Substitutions in a minibinder against a DUF3108 domain-containing protein

Our target is a DUF3108 domain-containing protein from Pseudomonadota.

Target sequence: MQKMFWIVGMWLVGIASGHALTPDAPETLTYDVYWGFVRMGGATLTYAPQGKAYTLKAEVKDETPLIELHDVWQSKGVHGAEPFEPHVYSVKQAENTYRADKTLTFDRKAGTVSFVNNLNPADTAKPIQVGDARDALATIYNWRMGGLDEVQKPAEVTVVNLKRPVVLRRDAGTRTTLKTGNREYRVWKVNMRTVKDGKPSKDSWTVYLTDDAKLVPVQVVAATKFGTFRATLKN

Starting binder sequence: DEELEELLIEAWSANVAGEPLSEEVKKKFKEKRKKVNSSDEFMKLVFGEDADDVPFFIQIIFRFIYYFFSIL

Backbone model:
């Protein structure tokens, strides 16, 4: 108890230098998504503080009138022992006539997560024991709030992406320089992967974070057998 | 779905070459998309049983692949 108060107090005082992501400073990040040389579309990450509560959102929307695509991932919770303590995570899909309203409810005391699709009762799962698991959005933002000291260390956390828990592993970040368009950044290069059934997954990706207290994701890269995919921060 | 994977690899090859997709490839994509009415179904074809635990960034990528697949 007393050690946690001192650690939290010292961390918050350090963050109050005015450059880190803070509980009362909203943020919107907009990305271009590429498949090789082809721009696939845009994505947006939004952080909206609401007193002790928060909303984190990722949004993908069609940019042409040919086919509707509007999918939203959202994490809601409170600023607690962690900066982002998730309680509800949702995936809302609008894809032409297809609709889904998927909700994860985290019971932090019981260590469980439940899943419902409010628009399709047959799409269901039993509540599962997951311990101190998180959603993916809260994980990303909690790691950013860890700051420069934490980015230099490896980390693992249990994440529920939809219906099953998986361990998300982050390697210790390394400094490098990244050019994107007409911008040049000093960045931390952070390799990420999942661990499934105690075995490392073949799926991995790299995140490039600004070398400052904000740790803004400026590029995410996945090299797959289907090609290289990049999400690059606009301007 | 091995056939879908081959089509995606061909689309990547055209992308690397800076060339438009051939009409033959477009036709094969159109036939595949007749059987797919959501990104959920698309993800099941690609990842099978693992579709329910696909990482967030991969989910984002595949929304765009599905969208691109749907407008060919």
């Amino acid at each position: 108890m007393q050690k946690m108060f001192w650690i939290v107090g010292m961390w918050l005082v350090g963050i109050a230098s005015g450059h880190a992501l803070t509980p009362d400073a909203p943020e919107t990040l907009t990305y271009d998504v590429y498949w090789g040389f082809v721009r696939m579309g845009g994505a947006t990450l939004t952080y909206a503080p609401q007193g002790k509560a928060y909303t984190l959102k990722a949004e993908v929307k069609d940019e042409t009138p040919l086919i509707e695509l509007h999918d939203v991932w959202q994490s809601k919770g409170v600023h607690g022992a962690e900066p982002f303590e998730p309680h509800v995570y949702s995936v809302k899909q609008a894809e032409n006539t297809y609709r889904a309203d998927k909700t994860l409810t985290f019971d932090r005391k019981a260590g469980t997560v439940s899943f419902v699709n409010n628009l399709n009762p047959a799409d269901t799962a039993k509540p599962i024991q997951v311990g101190d698991a998180r959603d993916a959005l809260a994980t990303i933002y909690n790691w950013r709030m860890g700051g420069l000291d934490e980015v230099q260390k490896p980390a693992e956390v249990t994440v529920v992406n939809l219906k099953r828990p998986v361990v998300l592993r982050r390697d210790a970040g390394t400094r490098t320089t990244l050019k994107t368009g007409n911008r040049e950044y000093r960045v931390w290069k952070v390799n990420m992967r999942t661990v499934k059934d105690g075995k490392p997954s073949k799926d991995s990706w790299t995140v490039y974070l600004t070398d400052d207290a904000k740790l803004v994701p400026v590029q995410v890269v996945a090299a797959t057998k289907f090609g290289t995919f990049r999400a690059t921060l606009k301007n | 779905d091995e056939e879908l994977e081959e089509l995606l690899i061909e689309a990547w090859s055209a992308n690397v070459a800076g060339e438009p997709l051939s009409e033959e490839v477009k036709k094969k994509f159109k036939e595949k998309r007749k059987k797919v009415n959501s990104s959920d179904e698309f993800m099941k074809l690609v990842f099978g049983e693992d579709a329910d635990d696909v990482p967030f960034f991969i989910q984002i990528i595949f929304r765009f692949i599905y969208y691109f697949f749907s407008i060919l």

Every structure and binding effect described here is computed, and none has been measured.

We begin with N15Q/S38N. The binder's Asn15 hydrogen-bonds to the backbone of target Trp35 and touches Val38, while its Ser38 rests against target Tyr98. Predicted binding is essentially unchanged. Gln15 keeps the hydrogen bond and adds one to the backbone of target Phe37, and Asn38 stays against Tyr98. The extra bond brings no evident benefit, so we keep the starting design.

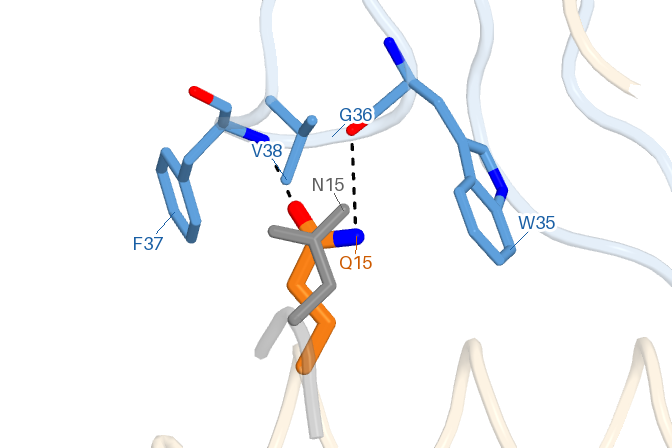
N15Q beside target Trp35, Phe37 and Val38, with the old side chain gray, the new one orange and target residues blue. These views use one predicted model apiece and draw its polar contacts as dashes; only those that persist from model to model count as bonds in the text.

Next is F56I/I60Y. Binder Phe56, in helix 5, sits among the target's nonpolar Ala58, Trp73, Ala136, Leu137 and Ile140, and Ile60 touches target Val60 and Trp73. The calculation strongly disfavors this mutant. Ile56 retains only Trp73, while Tyr60 has the same partners as before. Isoleucine may fill the pocket poorly, or tyrosine may crowd its neighbors; we cannot separate the two.

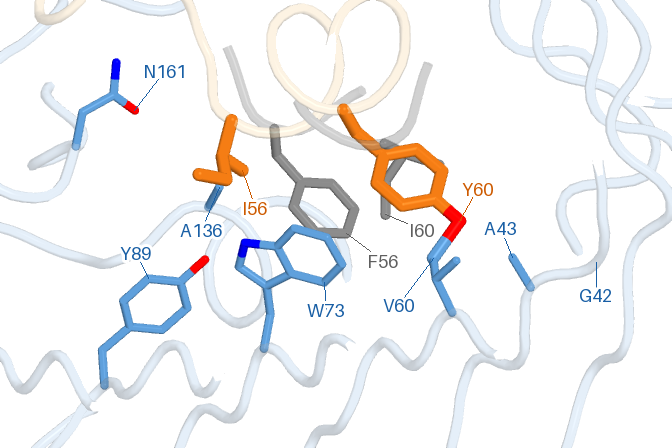
F56I/I60Y with target Val60, Trp73 and Ala136.

In W12Y/N15E, we replace Trp12, which lies against target Trp35, Gly36 and Phe226 through Thr228, and Asn15, the partner of the Trp35 backbone. The modelled interface is about as good as before. Tyr12 covers much the same surface and hydrogen-bonds to the Thr228 backbone, so a smaller ring seems sufficient. Glu15 loses the bond to Trp35 at no apparent cost. Neither substitution is kept.

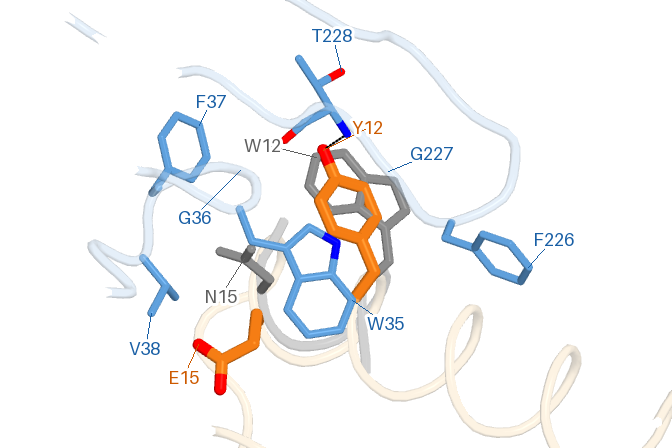
W12Y/N15E with target Trp35, Val38, Phe226 and Thr228.

S38I/V54Y changes two binder loop residues: Ser38, against target Tyr98, and Val54, which only grazes target Asn161. The mutant is predicted to bind far more weakly. It cannot be placed reliably on the target, so we have no new contacts to explain the loss or assign it to either substitution.

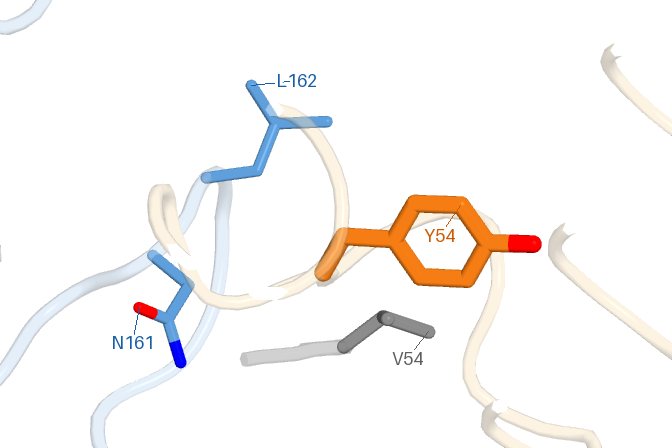
V54Y laid onto the earlier design's pose, near target Asn161 and Leu162.

Now consider D40S/R63E. Binder Asp40 forms a salt bridge with target Lys102 and hydrogen bonds with Gln93 and Tyr98. Binder Arg63 pairs with target Asp71 and Glu95 and leans on Trp73. These substitutions are predicted to destabilize the complex greatly. Ser40 makes only a hydrogen bond to Lys102, and Glu63 puts a negative charge beside the target's carboxylates. Repulsion is a likely cause, though losing Asp40's network may contribute.

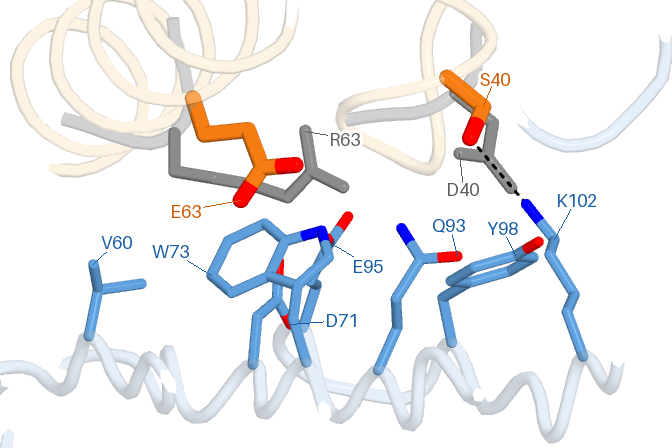
D40S/R63E with target Asp71, Glu95, Tyr98 and Lys102.

S38E/F57M alters Ser38, the neighbor of target Tyr98, and Phe57, which nestles against target Trp205, Val220, Ala222 and Ala231. The pair is predicted to impair binding severely, and no trustworthy bound arrangement emerges. Flexible methionine may be a poor substitute for the ring. However, position 38 also changed in the other mutant that could not be placed, so either substitution could be responsible.

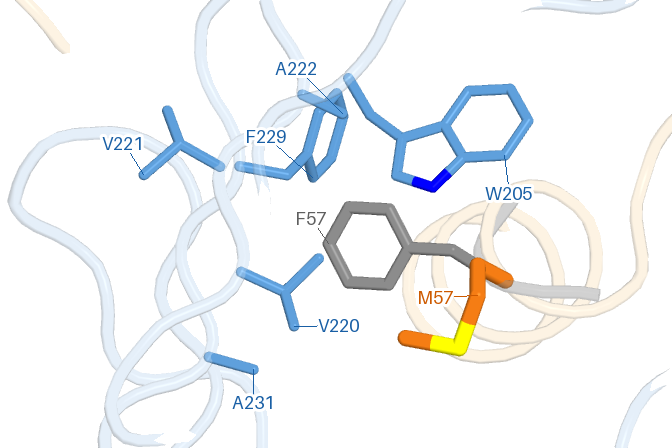
F57M with target Trp205, Val220, Ala222 and Ala231.

In E5A/I60K, the original Glu5 forms a salt bridge with target Lys225 and touches Phe226, while Ile60 meets target Val60 and Trp73. The modelled interface deteriorates sharply. Ala5 loses the salt bridge, Lys60 trades Trp73 for target Gly41, and the binder shifts, breaking hydrogen bonds from its Ser39 to target Gln93 and Glu95. A charge on this nonpolar patch is probably costly, although the missing salt bridge could also matter.

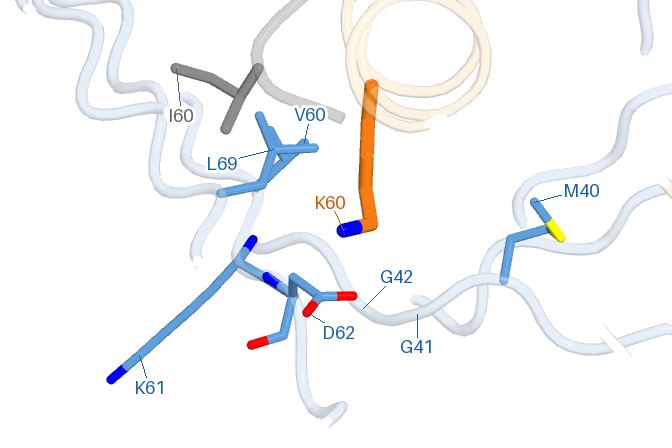
I60K near target Gly41, Val60 and Asp62, with the old binder laid onto the new pose.

N15T/S38N returns to Asn15, beside target Trp35 and Val38, and Ser38, beside target Tyr98. The calculation shows no real preference. Thr15 loses the backbone hydrogen bond and merely brushes Val38, while Asn38 still meets Tyr98. With glutamine, glutamate and threonine all tolerated, position 15 appears to contribute little. The starting sequence remains the best design so far.

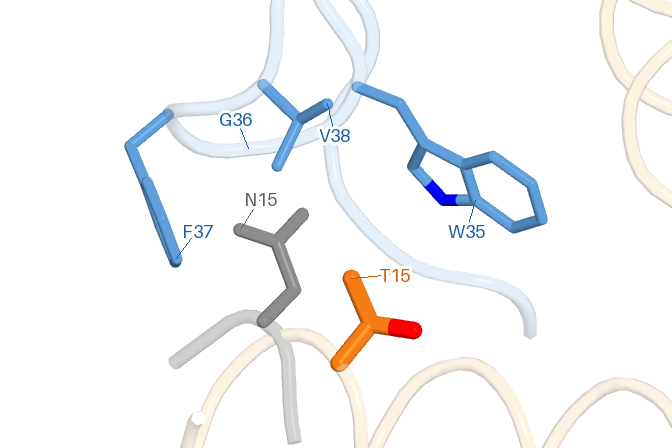
N15T with target Trp35 through Val38.

I61F/F68Y changes two residues of helix 5: Ile61, which touches target Phe229, and Phe68, which touches target Met40. This mutant is predicted to bind more tightly. Phe61 keeps Phe229 and also reaches target Val33, Val220, Ala222, Arg230 and Ala231. The binder's Phe57 gives up those alanines and meets target Ile140, while Tyr68 adds target Trp35. The larger ring at 61 plausibly fills spare hydrophobic space, but neither substitution is tested alone. We carry both forward.

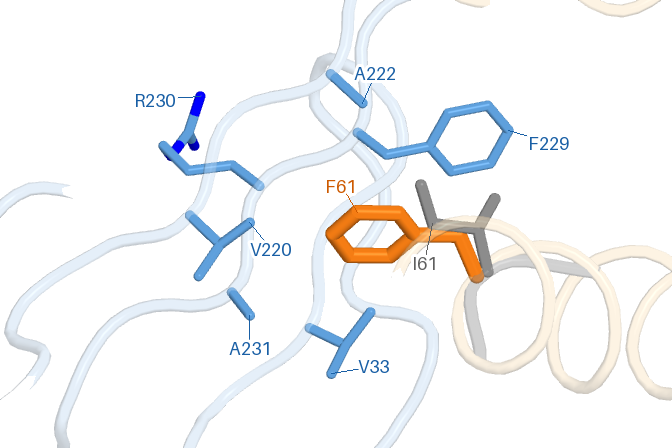
I61F with target Val33, Val220, Ala222, Phe229 and Ala231.

On that background comes I9M/E49W. Binder Ile9 touches target Phe226, and the backbone of Glu49 hydrogen-bonds to target Arg164. The calculation disfavors the pair. Met9 still meets Phe226, whereas Trp49 loses the hydrogen bond and lies against target Asp203. The binder's Asp50 switches its salt bridge from target Lys196 to Arg164, and its Ser39 and Asp40 lose hydrogen bonds. Disturbed polar contacts may account for the decline.

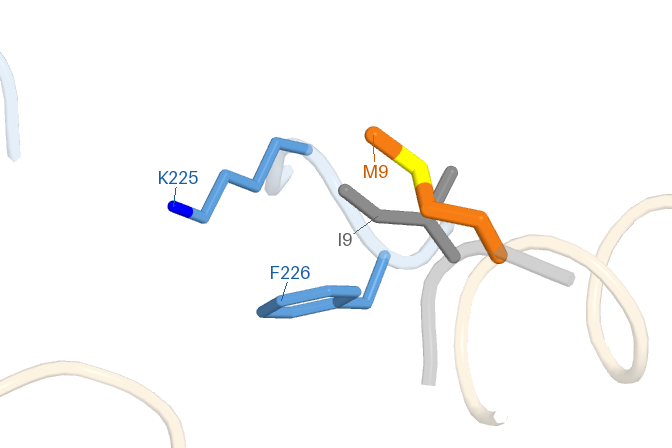
I9M with target Lys225 and Phe226.

With F56L/I65L we revisit Phe56, in the target pocket running from Ala58 and Trp73 to Ala136, Leu137 and Ile140, and change Ile65, now against target Trp35, Met40 and Phe229. The substitutions are predicted to improve binding. Leu56 holds Trp73, Ala136 and Leu137, more of the pocket than isoleucine did, and Leu65 holds Trp35 and Phe229. Both lose partners, so contacts alone do not explain the gain; perhaps leucine's shape fits with less strain. This becomes the best design so far.

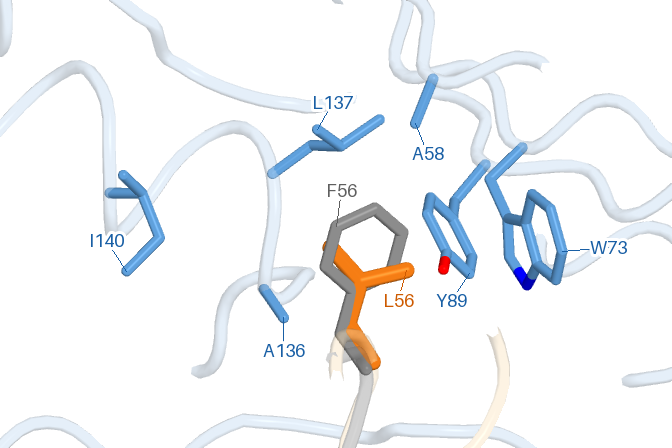
F56L with target Ala58, Trp73, Ala136, Leu137 and Ile140.

L8Q/L65A replaces Leu8, which rests on target Phe226, and the new Leu65, against target Trp35 and Phe229. Predicted binding is much weaker. Gln8 stays on Phe226, but the binder's Ile9 loses that contact, and Ala65 no longer reaches Trp35. A polar group against one aromatic ring and a gap beside another could each erode the hydrophobic interface.

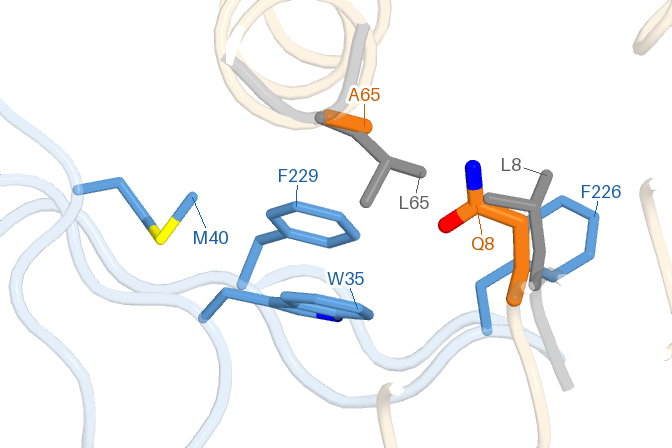
L8Q/L65A with target Trp35, Met40, Phe226 and Phe229.

W12Y/V16Q involves Trp12, which spans target Trp35 and the Phe226 loop, and Val16, which scarcely reaches target Phe37. The predicted stability of the complex hardly moves. Tyr12 again bonds to the backbone of target Thr228, and Gln16 makes fuller contact with Phe37, apparently to little effect. The best design so far stands.

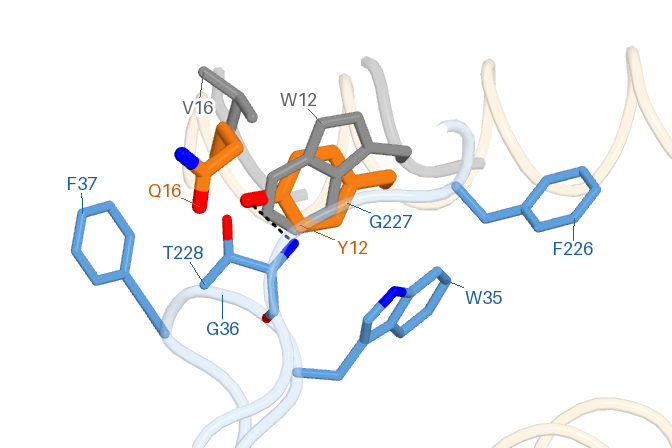
W12Y/V16Q with target Trp35, Phe37, Phe226 and Thr228.

W12Y/F57I changes that same Trp12 along with Phe57, now against target Ile140, Trp205 and Val220. The calculation puts this mutant about level with the best design so far, and it is not kept. Tyr12 behaves as before, and Ile57 retains Trp205 and Val220. A ring at 57 therefore seems dispensable, at least with the binder's Phe61 covering the adjoining surface.

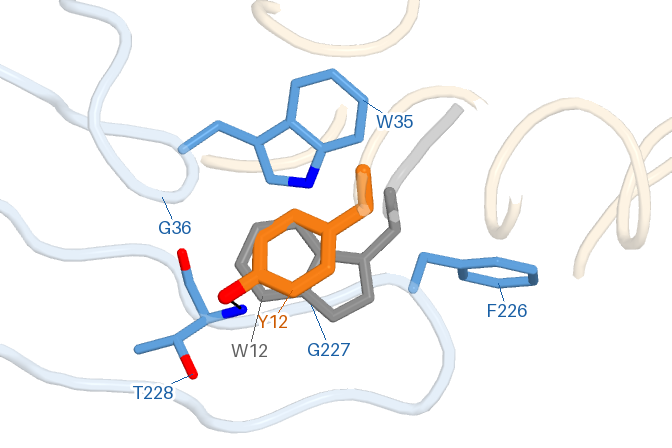
W12Y with target Trp35, Gly36 and Phe226 through Thr228.

In W12Y/I71K, we change Trp12, between target Trp35 and Phe226, and Ile71, which touches target Ile67. Predicted binding stays much the same, and neither substitution is adopted. Tyr12 repeats its backbone hydrogen bond, and Lys71 still meets Ile67, possibly through its hydrocarbon stem while the charge stays in water.

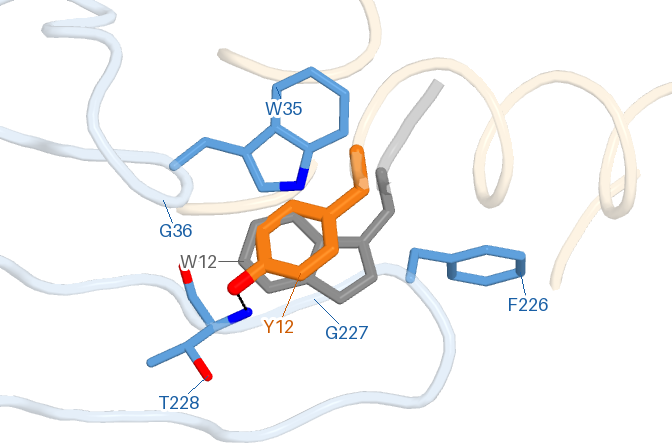
W12Y beside target Trp35, Phe226 and Thr228.

The best design overall carries F56L/I61F/I65L/F68Y. It is predicted to bind far more tightly than the starting design, and its interface is modelled with confidence.

Final binder sequence: DEELEELLIEAWSANVAGEPLSEEVKKKFKEKRKKVNSSDEFMKLVFGEDADDVPLFIQIFFRFLYYYFSIL

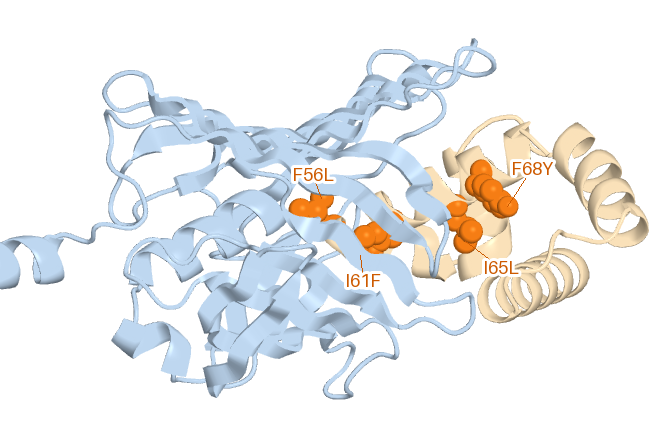
The whole final complex, with the target pale blue, the binder pale orange and the side chains that differ from the start as orange spheres.

So what does this target want? The predictions favor a closely fitted hydrophobic face on binder helix 5. That means leucine at 56 by target Trp73, phenylalanine or isoleucine at 57 by Trp205, isoleucine at 60, and phenylalanine at 61 reaching toward Val33 and Ala222. The binder's Phe64, Leu65 and Tyr68 extend that face over target Met40, Trp35 and Phe229. In helix 1, the favored design has nonpolar residues at 8 and 9 against target Phe226 and an aromatic ring at 12, where tryptophan and tyrosine serve about equally.

Around this core, the predictions favor complementary charges: binder Arg63 with target Asp71 and Glu95, binder Asp40 with target Lys102, and binder Asp50 and Asp53 by target Lys196 and Arg164. Binder positions 15, 16 and 71 look permissive. Because substitutions came in pairs, the warnings are inferences, but the calculations argue against an acid at 63, a charge or large ring at 60, isoleucine at 56, a tiny side chain at 65, a polar one at 8, and bulky aromatics at 49 or 54.